# Antibody Fv mutants against a PPOX class F420-dependent oxidoreductase

The target is a PPOX class F420-dependent oxidoreductase from Actinomycetota. The site addressed here consists mainly of β-strands and their neighbouring loops.

Target sequence: MAIYENQYVSITTYTKDGSEKNCPIWIVGLDNKELGFTTDSTSWKVRRISHTPRVELRPCDSRGNVVEGTEVVSGFARLVSGHEFQTVHDAVKAKYGFQFSLIVFLGGIKNFFRKVSSSSCGVIITVD

Starting Fv: VH: QVQLVQSGAEVKKPGASVKVSCKASGYTFLSSDINWVRQAPRQGLEWMGMIAMVGRYRRYAQKFKDRVTMTRDTSTSTVYMELSSLRSEDTAVYYCARRYLDDLYYTIIDYWGQGTLVTVSS VL: DIVMTQTPLSLSVTPGQPASISCRSSESFDGRPGNSNLYWYLHKPGQPPQLLIYLVSNRYSGVPDRFSGSGSGTDFTLKISRVEAEDVGVYYCMQSSTTPLTFGGGTKVEIK

A model of the two together, with the target as the first chain:
Amino acid sequence: MAIYENQYVSITTYTKDGSEKNCPIWIVGLDNKELGFTTDSTSWKVRRISHTPRVELRPCDSRGNVVEGTEVVSGFARLVSGHEFQTVHDAVKAKYGFQFSLIVFLGGIKNFFRKVSSSSCGVIITVD
Amino acid sequence: QVQLVQSGAEVKKPGASVKVSCKASGYTFLSSDINWVRQAPRQGLEWMGMIAMVGRYRRYAQKFKDRVTMTRDTSTSTVYMELSSLRSEDTAVYYCARRYLDDLYYTIIDYWGQGTLVTVSS
Amino acid sequence: DIVMTQTPLSLSVTPGQPASISCRSSESFDGRPGNSNLYWYLHKPGQPPQLLIYLVSNRYSGVPDRFSGSGSGTDFTLKISRVEAEDVGVYYCMQSSTTPLTFGGGTKVEIK
């Protein structure tokens, strides 16, 4: 079962001193051994990817509890914008449908109430 | 400037083990992988395995899986390759090589250590 | 494992003349669209391998423009437009798309 066939995966990102941090994400398959997800551009995972691009993925439930006996998928992450972001965004919308659209809508409401402009960014992962 | 400096040449008897070090400098160590490649006399290049500087990702070539261990010490920016149960055919030059992400987010294996000659003879 | 087959096994070249080295993989492998994880190295005796070309056609920093790479699918080529004395050594292709990383058998380039 390919990792992008899971509803949720836990992504491991690393601090500057090498400590791991885990969170659940929505994952999509892209061409050529690539995976994608979208996230808040101001999140700590984006900052960690910016300085340490190696990431690890494991299937998980919606709360981030890793599924026992599953293999770790390792790769390098990069932050994307423009057309590559749109490719990832559209793939996530297609896979998760209305739930994704609602989250994008609620993110816009959150930014309005905070009086801050923030945006999603795309992350593309090239699997080893 | 990027440097990978390996430990010195070693002479070993069959059945012994060797541990080769590779000290990295001049770049962000944790953002890389280290690969180990060897070349026996009059032979081509042979990949032995790799270790990521963060996380759990390691891969050993099947030929060496039961005899090789790759470890790291991030406090000294040093990677180690240990090969056990040495045989005469393990006589080779052993190289460490860096895999790093370029500005366009391609991974490249660009810098190699100077090589460590390991001679296995009785 | 992906087998990388290089031809020829050796070349003897008159200085200033072109050289061409072929690398064929046992199966296609992918990087990003339009790029394959295919590399060319030059290995001179007493020195570590030096990277010439990455991702089929990109010259590594400091590599002279007489070196060029091309190819797609399973067939790849390294060309040297005018061979010079410092180009002597063994050339290897390598794939890094799938572990184990695998090298071609090498092509020895000599000056006549």

Numbering is sequential along each chain. The prefixes H: and L: mark the binder's heavy and light chains, and unprefixed residues belong to the target. The site's strands present charged Arg54, Glu56 and Arg78 alongside aromatic Tyr14 and Phe76. Loops contribute Lys16, Asp17, Asn32, Pro53 and Asp128, and a helix supplies His51. All structures and outcomes below are computed, and none rests on a binding measurement.

Each mutant is made from, and compared with, the best design so far, called the incumbent.

## 1. H:Tyr100Arg

H:Tyr100, in CDR-H3, makes no persistent contact with the target. The arginine mutant is superior by the score and becomes the incumbent. Arginine finds no steady partner either, and H:Ser31 loses its hydrogen bond to the His51 backbone, so the contacts do not explain the gain.

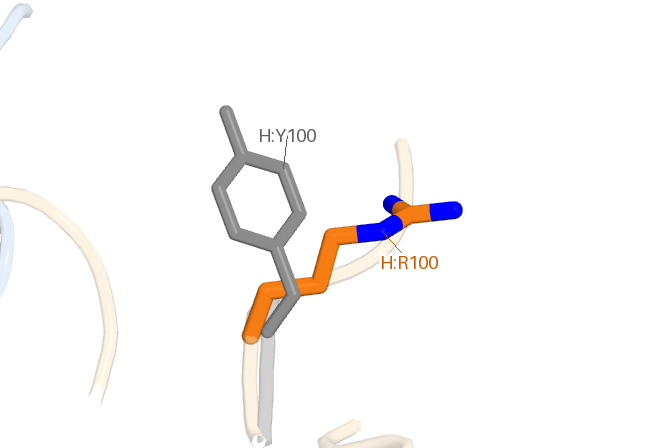
H:Tyr100Arg is shown with the old side chain gray and the new one orange; target residues, blue in close-ups, are too distant to appear here. Here and below, any dashes link polar atoms that lie close in one sampled model; some don't hold up in repeat predictions, and the text doesn't count them.

## 2. H:Arg99Trp

H:Arg99, in CDR-H3, forms a salt bridge with Asp128 while lying near the like-charged Arg54. Tryptophan is predicted to diminish binding greatly, and the incumbent stays. The mutant cannot be placed reliably on the target. Losing the salt bridge and adding a bulky ring probably outweigh any relief from repulsion.

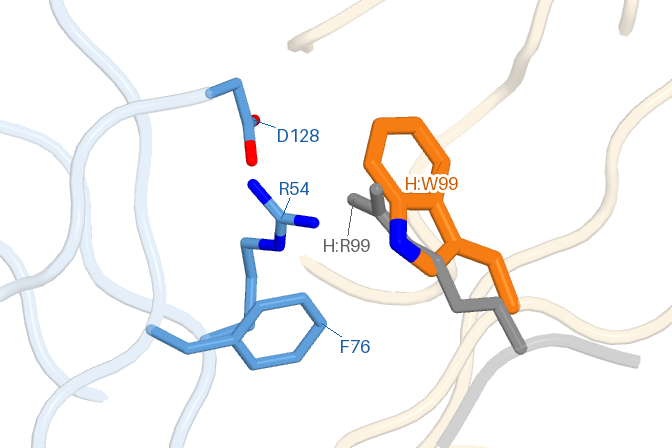
H:Arg99Trp is shown with target Arg54, Phe76 and Asp128.

## 3. L:Gly31Asn

L:Gly31, in CDR-L1, only grazes Asn32. With asparagine the score is essentially unchanged, so glycine is kept. The new residue makes a backbone hydrogen bond to Asn32, and salt bridges form from H:Arg56 to Glu20 and Glu56 and from L:Arg32 to Glu34. These polar contacts may do little more than repay the cost of displacing water.

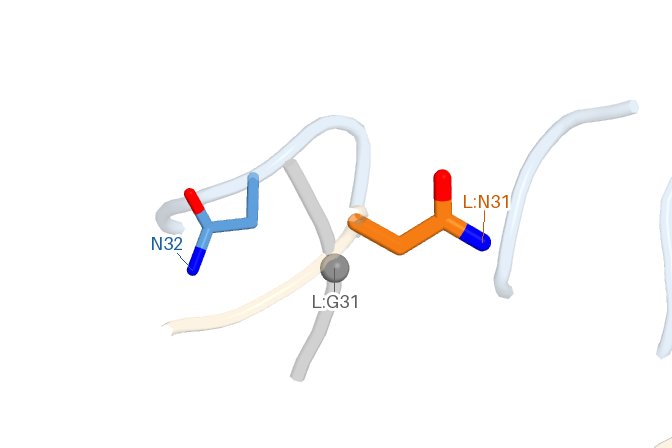
L:Gly31Asn is shown beside target Asn32.

## 4. H:Gly55Ile

In CDR-H2, H:Gly55 makes marginal contact with Tyr14 and Glu56. The isoleucine mutant is far inferior by the score and is set aside. No dependable binding geometry emerges. A branched side chain may not fit here, or the loop may need a backbone conformation that glycine adopts most easily.

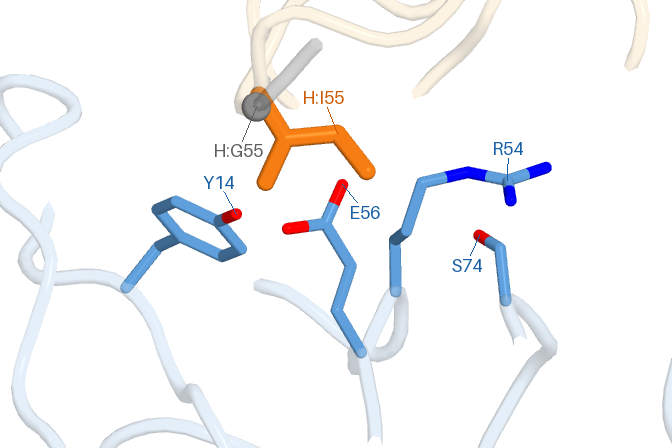
H:Gly55Ile is overlaid on the incumbent's pose, with target Tyr14, Arg54, Glu56 and Ser74.

## 5. H:Tyr57Phe

H:Tyr57, also in CDR-H2, rests against Ser74 and Asp128. Phenylalanine is about level by the score, and tyrosine remains. The new ring meets the same two residues, suggesting that the hydroxyl contributes little.

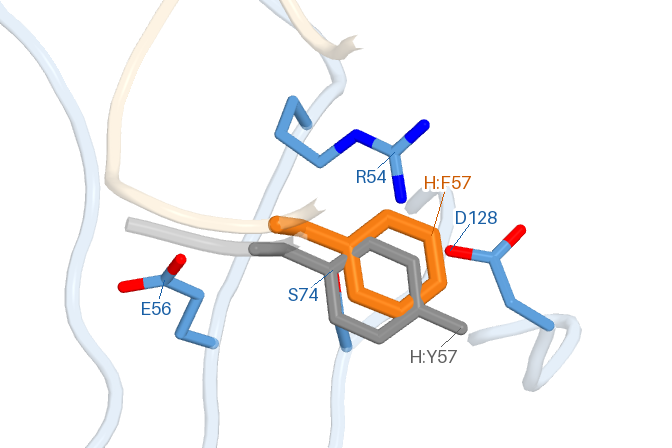
H:Tyr57Phe is shown with target Arg54, Glu56, Ser74 and Asp128.

## 6. H:Arg99His

Histidine replaces the CDR-H3 arginine that pairs with Asp128 near Arg54. The mutation is predicted to diminish binding and is not retained. Its placement is too uncertain for contacts to be assigned. Histidine is shorter and mostly neutral, so this result, like that for tryptophan, suggests a need for a long, positive side chain reaching Asp128.

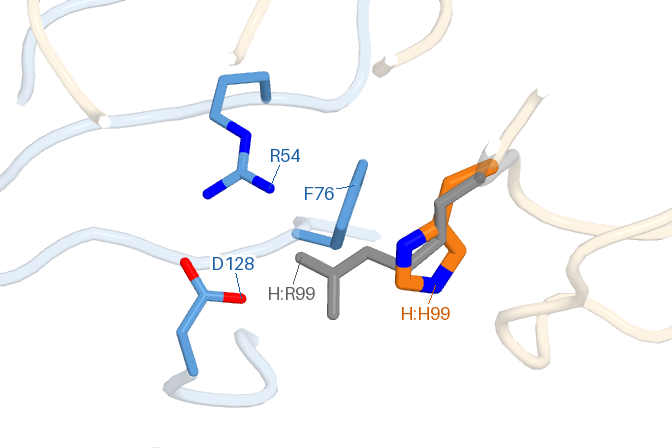
H:Arg99His is shown with target Arg54, Phe76 and Asp128.

## 7. H:Leu30Ile

H:Leu30, in CDR-H1, lies against Asp17. Its isomer isoleucine is inferior by the score, leaving the incumbent in place. The side chain now meets Lys16 instead, H:Val54 loses contact with Thr52, and H:Tyr57 gains a backbone hydrogen bond to Glu56. Branching nearer the backbone may shift how the heavy-chain loops sit.

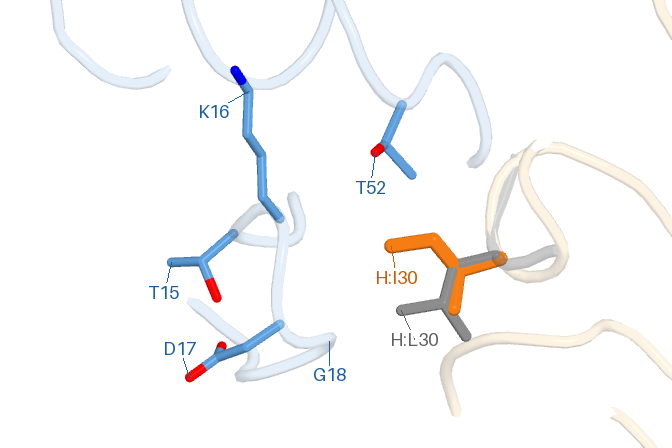
H:Leu30Ile is shown with target Thr15, Lys16, Asp17, Gly18 and Thr52.

## 8. H:Asp33Leu

H:Asp33, in CDR-H1, forms a salt bridge with Arg54. Leucine is predicted to diminish binding, so aspartate stays. The leucine contacts Arg54 and Phe76, and backbone hydrogen bonds link H:Tyr57 to Glu56 and L:Gly31 to Asn32. Meanwhile Arg54 parts from H:Ala52 and H:Arg99, and Thr52 from H:Val54. Nonpolar contact apparently cannot replace the charge pair.

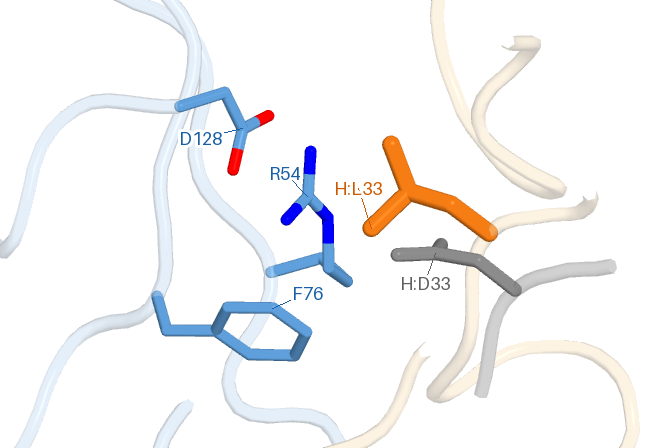
H:Asp33Leu is shown with target Arg54, Phe76 and Asp128.

## 9. H:Leu30Val + H:Gly55Pro

This mutant alters H:Leu30, which contacts Asp17, and H:Gly55, which brushes Tyr14 and Glu56. By the score it is far inferior, and neither mutation is kept. The model offers no trustworthy arrangement of the complex. Valine branches as isoleucine does, and proline restricts the backbone, so either or both could be responsible.

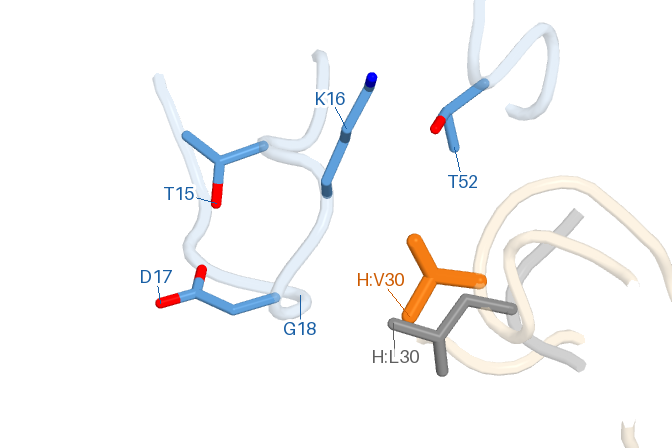
H:Leu30Val is shown with target Thr15, Lys16, Asp17, Gly18 and Thr52.

## 10. H:Asp33Asn

The CDR-H1 aspartate that pairs with Arg54 becomes its neutral amide. This is predicted to diminish binding sharply, and the incumbent stands. No reliable pose is found. Asparagine preserves the shape, so charge is the likely requirement, consistent with the leucine result. Leucine's nonpolar contacts may have softened the same loss.

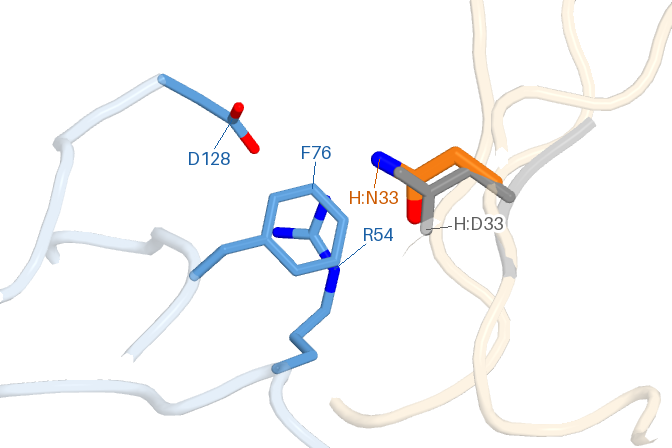
H:Asp33Asn is overlaid on the incumbent's pose, with target Arg54, Phe76 and Asp128.

## 11. H:Tyr105Gly

H:Tyr105, in CDR-H3, leans on Arg78. Removing its side chain is predicted to boost binding, and this mutant becomes the incumbent. Glycine scarcely reaches Arg78, but H:Asp33 gains contact with Phe76, and L:Arg32 forms a salt bridge with Glu34. Less bulk or more flexibility may let the surrounding loops settle against the target.

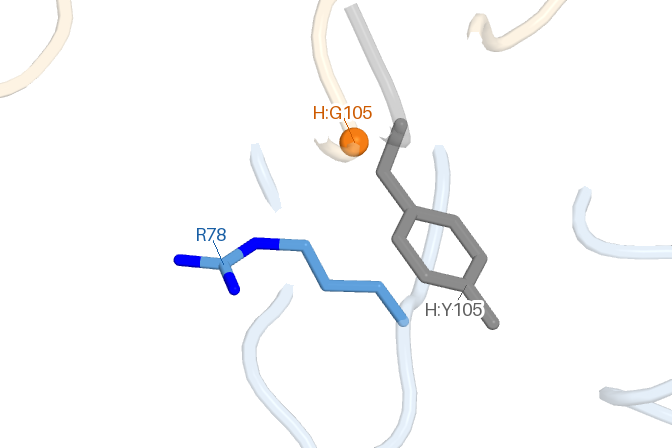
H:Tyr105Gly is shown beside target Arg78.

## 12. H:Ser31Glu + H:Leu101Ile

H:Ser31, in CDR-H1, skims His51, Thr52, Pro53 and Phe76, while H:Leu101, in CDR-H3, sits against Pro53 and Phe76. The double mutant is far inferior by the score and is dropped. Glutamate contacts His51, isoleucine keeps both of leucine's partners, and H:Asp33 no longer lies near the like-charged Asp128. These contacts do not account for the loss, which cannot be assigned to either mutation alone.

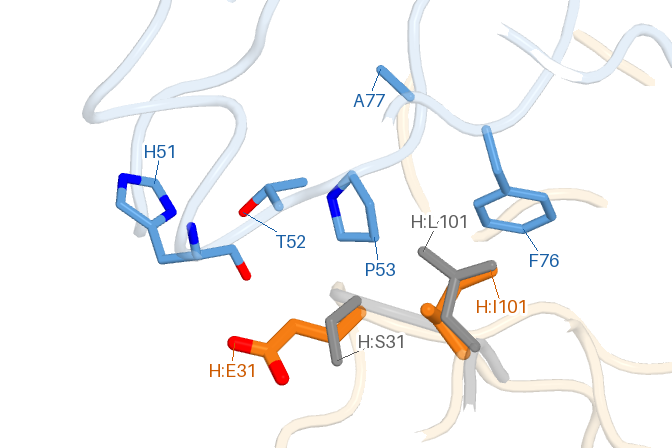
H:Ser31Glu + H:Leu101Ile is shown with target His51, Thr52, Pro53, Phe76 and Ala77.

## 13. H:Thr28Phe + L:Pro33Asn

H:Thr28, in CDR-H1, makes only slight contact with His51, as does L:Pro33, in CDR-L1, with Asn32. The pair is superior by the score, and both mutations pass into the incumbent. Phenylalanine lies against Lys16 and His51, the asparagine remains at the fringe of Asn32, and H:Leu30 loses its Asp17 contact. The added aromatic packing is a plausible cause, but neither mutation is tested alone.

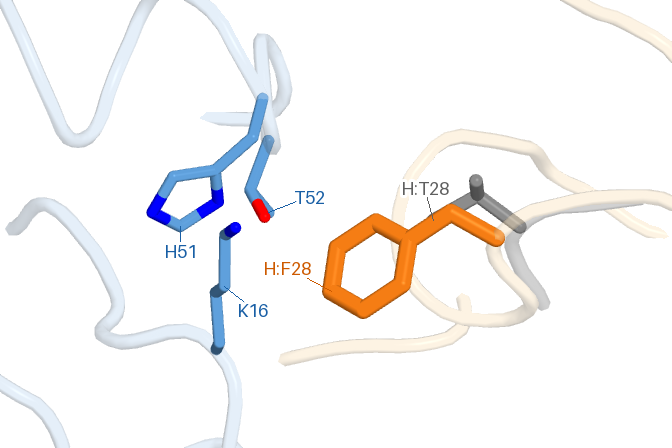
H:Thr28Phe is shown with target Lys16, His51 and Thr52.

## 14. H:Ser31Thr

In the incumbent, H:Ser31 lightly contacts His51, Pro53 and Phe76. Threonine is predicted to diminish binding greatly, so serine is retained. The same faint contacts persist and leave the loss unexplained. The position may tolerate little extra bulk, which would also fit the mutant containing H:Ser31Glu.

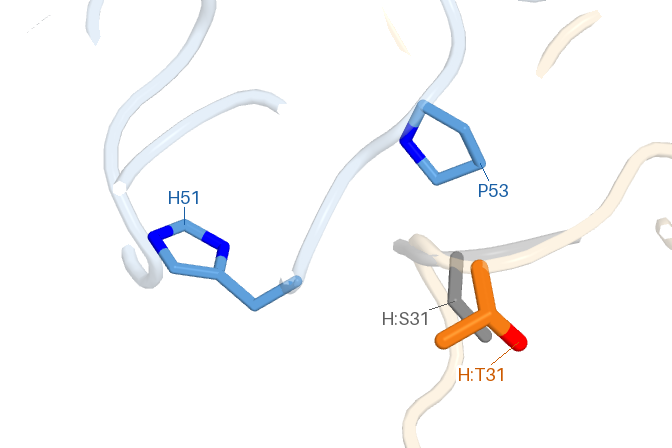
H:Ser31Thr is shown with target His51 and Pro53.

## The resulting design

The best design is mutant 13, which differs from the start by H:Thr28Phe + H:Tyr100Arg + H:Tyr105Gly + L:Pro33Asn. It is far superior to the start by the score, and its interface is predicted with moderate confidence.

Final Fv: VH: QVQLVQSGAEVKKPGASVKVSCKASGYFFLSSDINWVRQAPRQGLEWMGMIAMVGRYRRYAQKFKDRVTMTRDTSTSTVYMELSSLRSEDTAVYYCARRRLDDLGYTIIDYWGQGTLVTVSS VL: DIVMTQTPLSLSVTPGQPASISCRSSESFDGRNGNSNLYWYLHKPGQPPQLLIYLVSNRYSGVPDRFSGSGSGTDFTLKISRVEAEDVGVYYCMQSSTTPLTFGGGTKVEIK

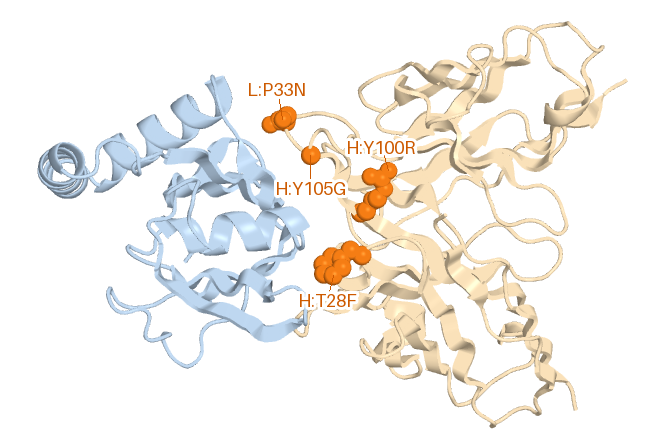
The final complex is shown with the target pale blue, the binder pale orange and the side chains that differ from the start as orange spheres.

## What the target wants from a binder

The predictions favor two charge pairs: an acidic H:Asp33 facing Arg54, and a long, basic H:Arg99 facing Asp128. Around them, H:Leu101 covers Pro53 and Phe76, H:Thr107 also meets Phe76, and H:Ala52 and H:Val54 lie against Arg54, although none of these four is varied alone. H:Arg56 adds a backbone hydrogen bond to Glu56, and either tyrosine or phenylalanine serves at H:57.

In CDR-H3, the predictions prefer arginine at H:100 and glycine at H:105 to tyrosine. They also favor phenylalanine at H:28, against Lys16 and His51, at least when paired with L:Asn33. Extra polar contacts from asparagine at L:31 bring no evident benefit.

The changes to avoid, by these predictions, are removing the charge at H:33 or H:99, placing a β-branched residue at H:30, and enlarging H:Ser31 or H:Gly55, two small residues that appear to matter despite their slight contact with the target.